# Designing a minibinder against FliW

The target was the flagellar assembly factor FliW from an unclassified Spirochaetota bacterium.

Target sequence: MVQIAMTNVETKAYGFVDVPESRILTFVKPILGFEDLEKFAIIDVRGLPGFYWLQSLENKNLAIIVSRPNKLLDQEYIIQIDNQESIFREMKLISRENLTCYLMVNVPQDPKQMTLNLMGPILVNSATLLAAQAISTKYTETKFPVFGIHNDDK

Starting binder: MLIPLGIKIGSDIAAFAFYDTDDGVGTLSVFRKENDRWVLEEEEEKDEEELREYLREHGFIDLSENEDDQYEALRDALSIAFEELEQ

Computed backbone of the complex, before any changes:
């Protein structure tokens, strides 16, 4: 019996990749716009630490770029969400030390226009691998600029 | 935050030395252009001391004191990693 169970996942970016089961998430609250998709794999973006493909296991052509908040934000991202008690219960979250947060990254053709969805964090319980997209009660920005818009540059 | 501490850029190679100030982990990422596409050639974790020694030993441009250059290097790394970001 292997110590780390693996699943071979067909990915949009890299073809077939072996993914540990500890990287396969089950969404108890779906991602907005993809309510029929339950299973996603977290796959490292090659060469860019702290960035990930959130690859659907049910639709091989769908992968969403997500990042850990602290890779792109100079201030702590505060997890404060609507219906928090209910969502944490559905995720079977016992300890906040197991709570992992990802932010969806919008990457347009011009990378200076890269944005983060601060309002819709993706939360993962690292112990149960249950995940949810939540709605922040602290942040309203769905397209927070990563690099800022500097008028003297453009 | 993920801070590019150093770069080494050539016509067919782009190397980035990232340092995560929250985790204290350094990462060396080396991309090579093959058939008009950037391909990751090497990715290695290093502690801060190892990373800084590597930069000095391998002739990286030191970005530690220039925030504007750090910003540009991160933007360049994102562009290379995602291929479809350039216009």
């Amino acid at each position: 019996m292997v110590q780390i169970a693996m699943t071979n996942v067909e990915t949009k970016a890299y073809g077939f990749v072996d993914v540990p089961e500890s990287r396969i998430l089950t969404f108890v609250k779906p991602i907005l716009g993809f309510e029929d998709l339950e299973k996603f794999a977290i796959i490292d973006v090659r060469g860019l630490p702290g960035f990930y493909w959130l690859q659907s296991l049910e639709n091989k052509n769908l992968a969403i770029i997500v990042s850990r908040p602290n890779k792109l934000l100079d201030q702590e991202y505060i997890i404060q969400i609507d219906n928090q008690e209910s969502i944490f219960r559905e995720m079977k979250l016992i300890s906040r030390e197991n709570l992992t947060c990802y932010l969806m990254v919008n990457v347009p053709q011009d990378p200076k226009q890269m944005t983060l969805n601060l309002m819709g964090p993706i939360l993962v319980n690292s112990a149960t691998l249950l995940a949810a997209q939540a709605i922040s009660t602290k942040y309203t920005e769905t397209k927070f600029p990563v690099f800022g818009i500097h008028n003297d540059d453009k | 935050m993920l801070i590019p501490l150093g770069i080494k850029i050539g016509s067919d190679i782009a190397a980035f030395a990232f340092y995560d100030t929250d985790d204290g982990v350094g990462t060396l990422s080396v991309f090579r252009k093959e058939n008009d596409r950037w391909v990751l050639e090497e990715e290695e974790e290093k502690d801060e001391e190892e990373l800084r020694e590597y930069l000095r030993e391998h002739g990286f441009i030191d970005l530690s004191e220039n925030e504007d250059d750090q910003y540009e290097a991160l933007r360049d790394a994102l562009s290379i990693a995602f291929e479809e970001l350039e216009q």

Every structure and outcome here was computed, and none was measured.

## The second helix and the target's hydrophobic patch

Carrying L74Y, L78R and F82I in its second helix, the first mutant was predicted to bind far more weakly than the parent sequence, at this point the starting binder. Y74 added contacts with target F51 and L72. R78 hydrogen-bonded to the backbone of target P111 but left F51 and F147, while I82 lost target F51 and V107. Putting a charge among hydrophobic residues may have been costly, though no mutation was isolated.

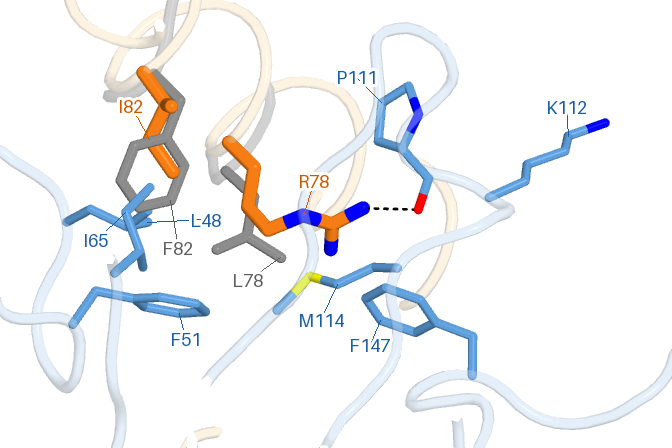
L78R and F82I near target L48, F51, I65 and P111, with old side chains in gray, new ones in orange and target residues in blue. Only one of the repeated predictions is pictured each time, with dashes for its possible hydrogen bonds; the description keeps to bonds found in a majority of the models.

With L78Y and I80L, the binder was expected to bind less tightly. Y78 met the same target residues as leucine had (L48, F51, M114 and F147), and binder position 80 made no lasting contact either way. Binder F31 lost target G47, but the contacts offered little explanation.

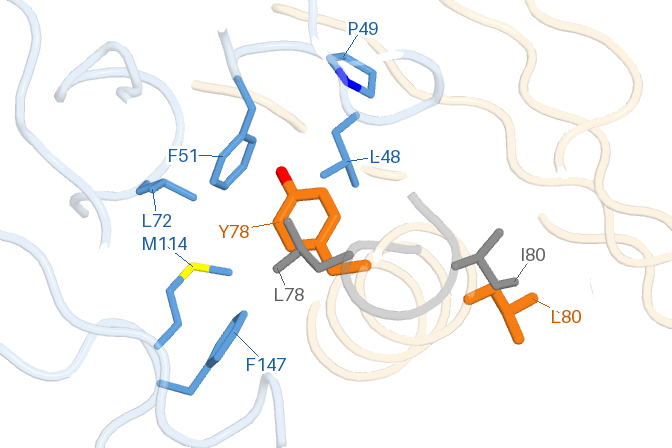
L78Y and I80L, with target L48, F51, M114 and F147.

L78K with L85M was a predicted regression from the parent sequence. K78 kept target L48 and M114 and reached V107, but gave up the rings of F51 and F147. M85 picked up target W53. Like arginine, lysine probably suited these nonpolar surroundings poorly.

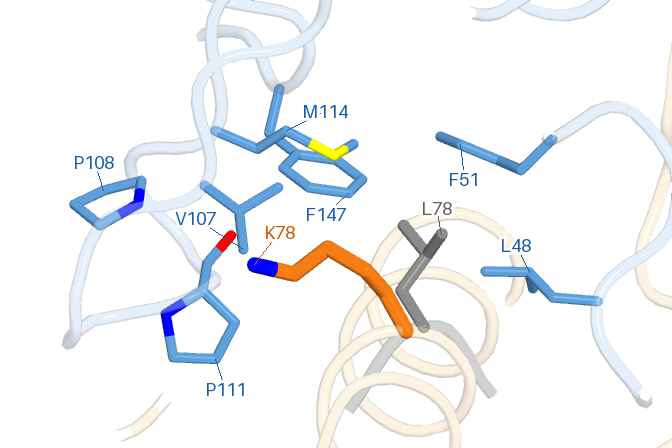
L78K among target L48, F51, V107, M114 and F147.

## The sheet and the contacts around target F147

The computed effect of S29N and Y71V was weaker binding. On the binder's third strand, N29 retained serine's hydrogen bond to the backbone of target G47, although binder E43 lost its own. In the helix, V71 still touched target F147 but had no hydroxyl to bond with its backbone. Either lost bond could have mattered.

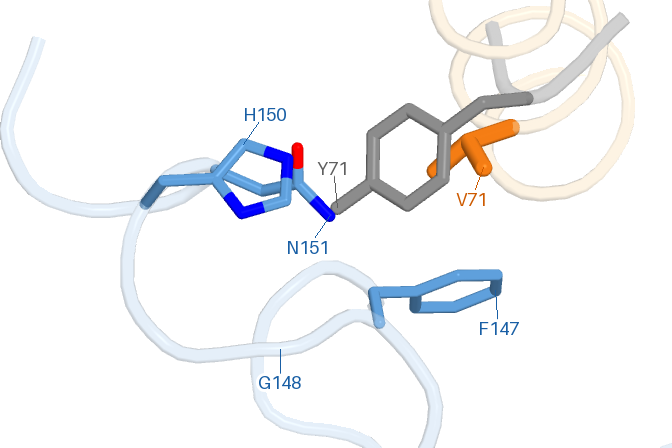
Y71V beside target F147, G148, H150 and N151.

From what the model said, L40F with L74F likely enhanced binding, and both were carried into the parent sequence. F40, on the fourth strand, lay against target R46 and G47 just as leucine had. F74 extended the binder's reach from target F147 alone to F51 and L72 as well. That suggested the larger ring filled the hydrophobic patch better, though F40 may have contributed too.

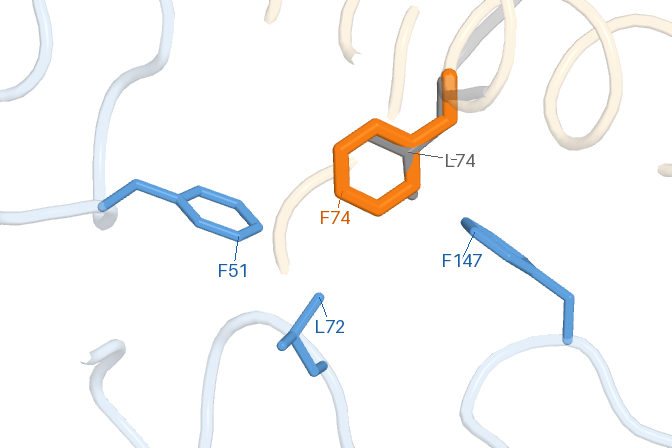
L74F with target F51, L72 and F147.

## The first strand, the sheet face and the helix beside them

Carrying L2Y and E67S, the binder formed a weaker predicted interaction than the parent sequence. Y2, on the first strand, preserved leucine's packing against target P49 and K71 and its backbone hydrogen bond with K71, and it added G50. Binder position 67 stayed clear of the target. The contacts did not account for the decline.

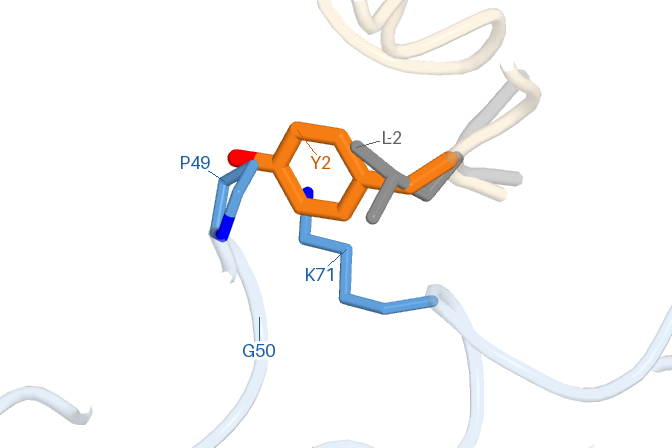
L2Y next to target P49, G50 and K71.

With L2V, T27D and A77V, the binder was again expected to bind less tightly. V2 still touched target P49 and K71 but lost the backbone hydrogen bond. D27 only grazed target P49, where threonine had packed, while V77 gained a firmer contact with target L48. A carboxylate is a poor partner for a proline ring, which may have been part of the cost.

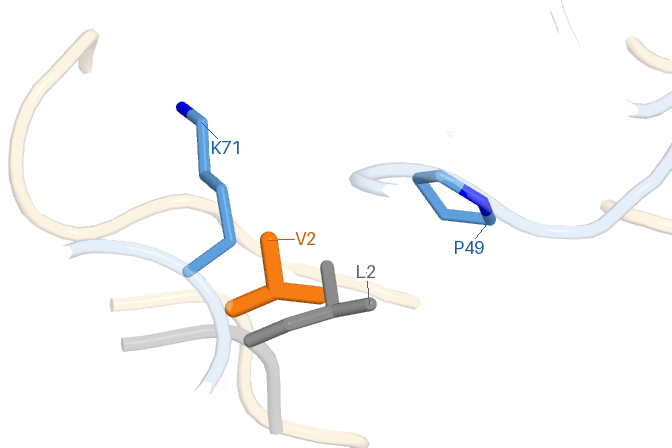
L2V beside target P49 and K71.

F40R with L78Y was a large predicted regression, and the model could not place the binder with confidence. In the parent sequence, F40 had rested on target R46 and G47, and L78 in the hydrophobic patch. An arginine facing R46 might have been repelled, but there was no reliable structure to check.

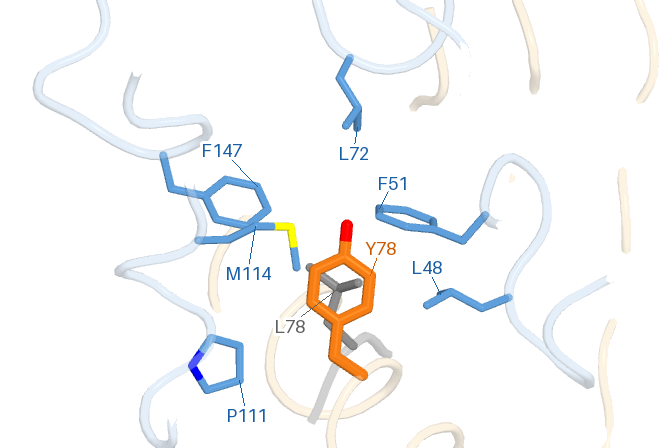
The site of L78Y, with target L48, F51, M114 and F147.

The modelled effect of S29N and R75K was reduced binding. N29 now made no hydrogen bond to target G47, binder E43 lost its bond there too, and binder T27 left target P49. K75 touched target K112 and F147 as arginine had. Since both asparagine mutants disturbed bonding to G47, the smaller serine seemed a better fit for that loop.

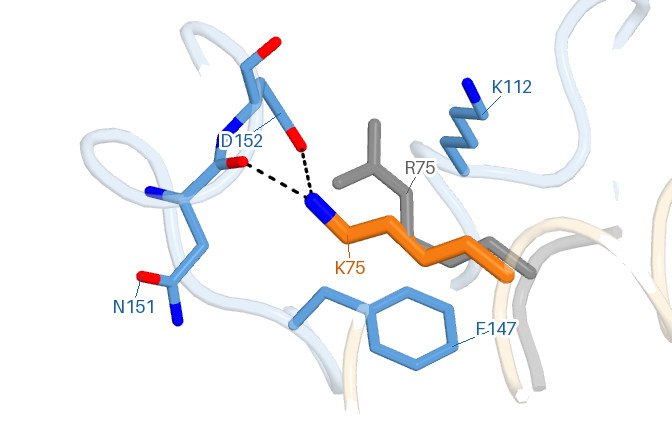
R75K near target K112, F147, N151 and D152.

According to the model, D23S, S29N and F74N together likely diminished binding greatly, and no trustworthy arrangement of the complex emerged. The mutations removed the salt bridge from binder loop residue D23 to target K71, replaced the serine bonded to target G47, and put a small polar group where a ring had met target F51, L72 and F147. Any of these could have hurt.

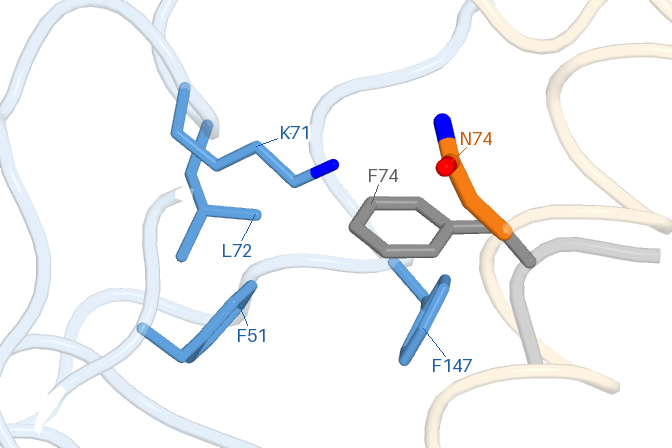
The site of F74N, with target F51, K71, L72 and F147.

## The end of the helix and the edges of the interface

Carrying F82I and L85M, the binder was predicted to roughly match the parent sequence, which stayed unchanged. I82 gave up target L48, I65 and V107 for W53. M85 kept target A13 and W53 and traded Y14 for K12. Elsewhere, binder F18 gained target L48, while binder L78 lost target F51 and F147. The gains may have offset the losses, so phenylalanine at binder position 82 was not indispensable here.

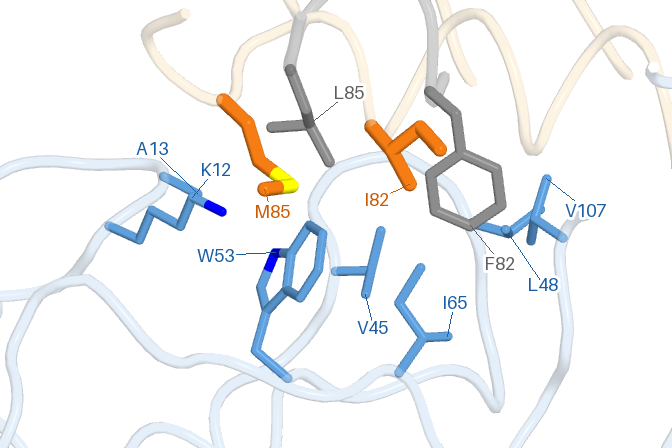
F82I and L85M among target K12, A13, L48, W53, I65 and V107.

With L2V, F31L and D68V, the binder was expected to bind far less tightly, and its placement on the target was uncertain. Binder L2 had held target P49 and K71, and binder F31 had covered target G47, while binder D68 had no stable contact. Shrinking both contacting side chains may have undermined the sheet's grip.

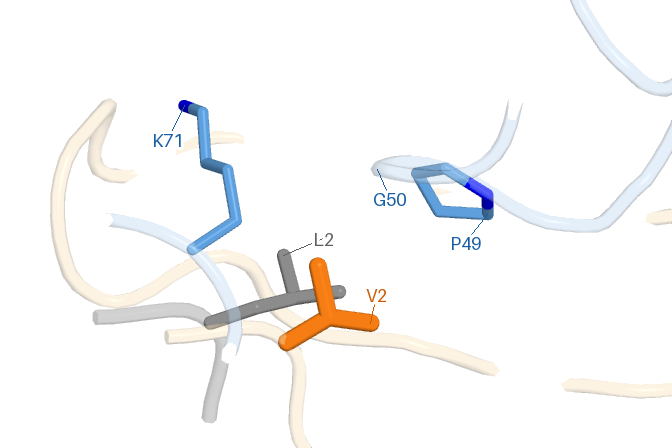
The site of L2V, with target P49, G50 and K71.

L78Y with E86W was a large predicted improvement, and both joined the parent sequence. Y78 left target F51 and F147 for V107, P108 and P111, kept L48 and M114, and hydrogen-bonded to the backbone of P108. Where glutamate had made no steady contact, W86 packed against target P108 and Q109 and bonded to the backbone of V107. Binder F74 also gained target L48 and M114, while losing L72.

Both new rings carry a hydrogen-bond donor, which suits a loop offering proline surfaces and backbone carbonyls. L78Y had appeared in two mutants that fared worse, so its value probably depended on its company, perhaps on W86 engaging the same loop.

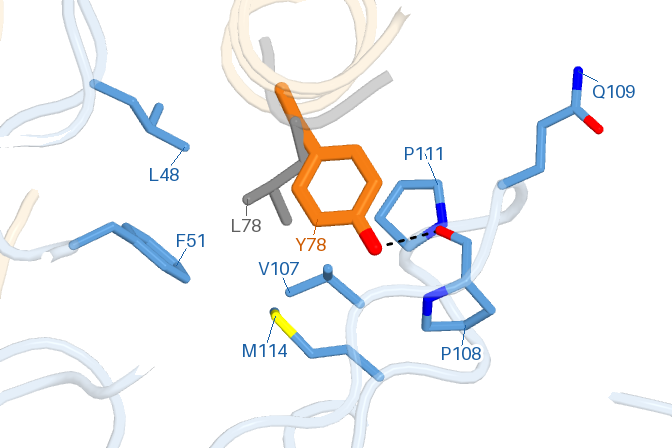
L78Y with target L48, V107, P108, P111 and M114.

## Around the target's G47 and P108 loops

The computed effect of F18Y and F31E was a steep drop in binding. On the second strand, Y18 kept target P49 and added a hydrogen bond to the backbone of G47. E31 moved from target G47 to R46 without forming a salt bridge, and binder S29 and F40 lost their packing on G47. Glycine leaves the backbone exposed for a flat ring to lie on, and losing that cover plausibly outweighed the new bond.

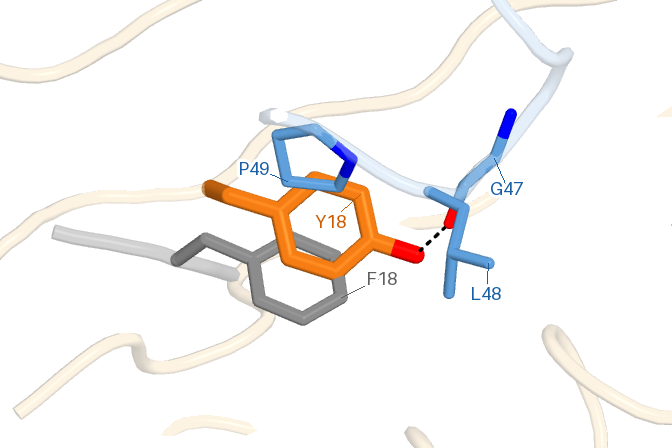
F18Y beside target G47, L48 and P49.

From what the model said, Y71I with Y78W likely diminished binding. I71 kept target F147 but lost P111 and K112. W78 reached target F51 and V105 but lost L48 and P108, including tyrosine's hydrogen bond, and binder W86 lost its bond to target V107. The bulkier ring may have unsettled the fit against that loop, though the smaller I71 could have shared the blame.

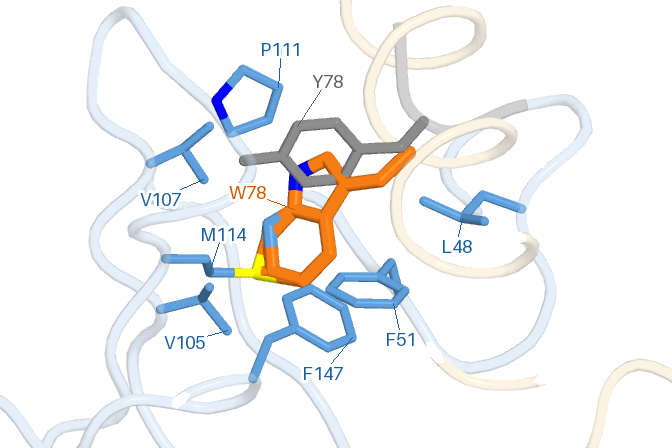
Y78W among target F51, V105, V107, P111 and M114.

Carrying F18Y, A81G and L85F, the binder formed a much weaker predicted interaction and shifted on the target. Y18 touched target P49 as phenylalanine had. G81 all but lost target L48, while F85 added target A13 and Y14 to W53. Binder Y71 came away from target K112 and F147. Glycine removes a packing methyl group and tends to destabilize helices, but the shift could not be pinned on one mutation.

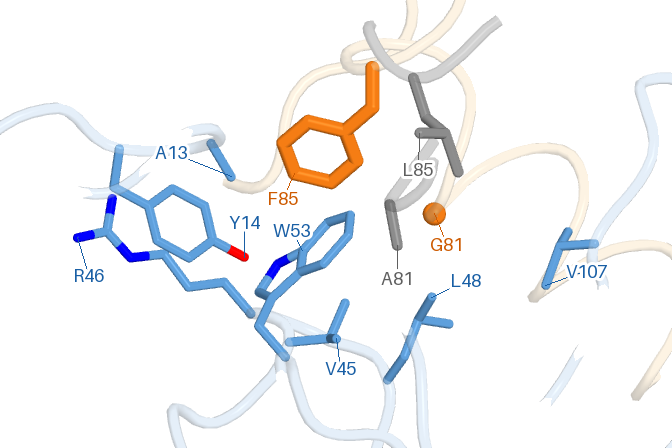
A81G and L85F with target A13, Y14, L48 and W53.

With S29A, F82L and W86F, the binder was expected to bind far less tightly. A29 lost the hydrogen bond to target G47. L82 kept target V45 and L48 but no longer reached F51, I65 or V107. F86 still lay along target V107, P108 and Q109, but lacked tryptophan's ring NH and made no hydrogen bond. Since isoleucine at binder position 82 had been tolerated in one mutant, the lost bonds may have mattered as much as the lost packing.

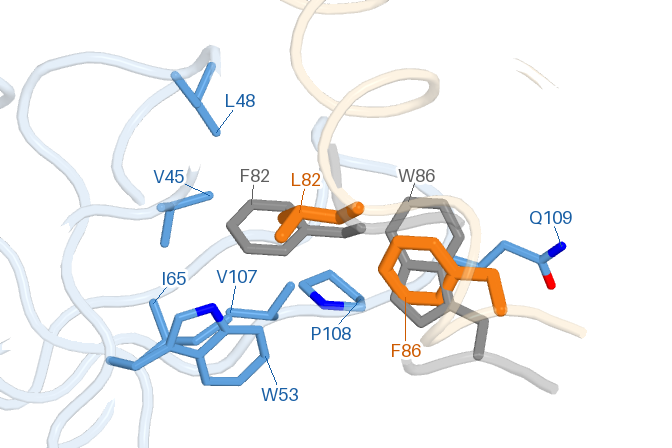
F82L and W86F with target V45, L48, I65, V107, P108 and Q109.

L2I, E43Q and E84V together were a predicted improvement on the parent sequence and were all kept. I2 packed against target K71 as well as P49, although the backbone hydrogen bond to K71 was lost. On the fourth strand, Q43 removed a negative charge near target D44 and hydrogen-bonded to the backbone of G47. V84 met target A13 and W53, where glutamate had made no steady contact. Less repulsion and more hydrophobic contact were both plausible contributors.

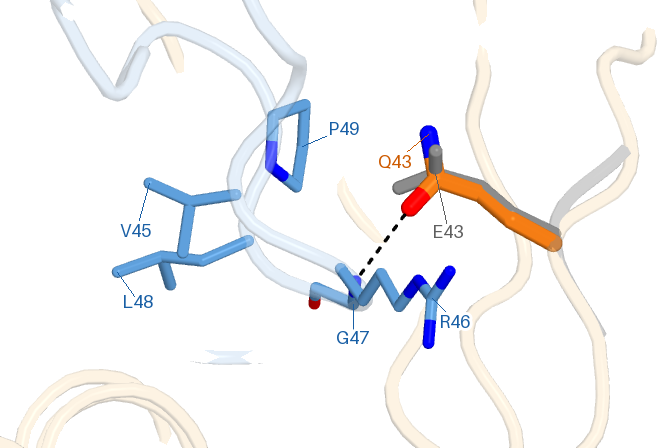
E43Q near target V45, R46, G47, L48 and P49.

## What FliW wants from a binder

The best design carried L2I, L40F, E43Q, L74F, L78Y, E84V and E86W. It was predicted to bind far better than the starting binder, with a confidently modelled interface.

Final binder: MIIPLGIKIGSDIAAFAFYDTDDGVGTLSVFRKENDRWVFEEQEEKDEEELREYLREHGFIDLSENEDDQYEAFRDAYSIAFEVLWQ

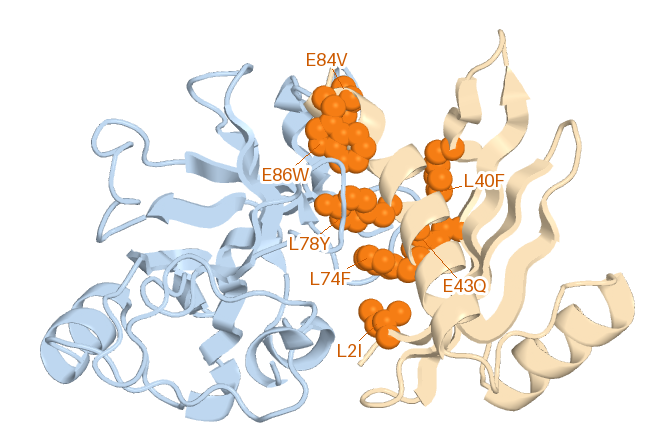
The final complex, with the target in pale blue, the binder in pale orange and side chains that differ from the start as orange spheres.

Along the binder's helix, the predictions favored aromatic residues: Y71 against target P111, K112 and F147, and F74 and F82 in the patch around target L48 and F51. Binder Y78 and W86 were favored as a pair, combining packing with hydrogen bonds to the backbone of target P108 and V107. Smaller nonpolar residues at binder positions 81, 84 and 85 covered target L48, A13 and W53.

On the sheet, the predictions favored binder F31 and F40 over target G47, with S29 and a neutral Q43 bonding to its backbone. Binder I2, F18 and T27 surrounded target P49, while binder D20 and D23 formed salt bridges with target K71.

The predictions argued against charged residues at binder positions 27, 31, 40 and 78, replacing S29, shrinking Y71 or F74, and glycine at 81. Every mutation was tested alongside others, so these preferences were inferred from combinations.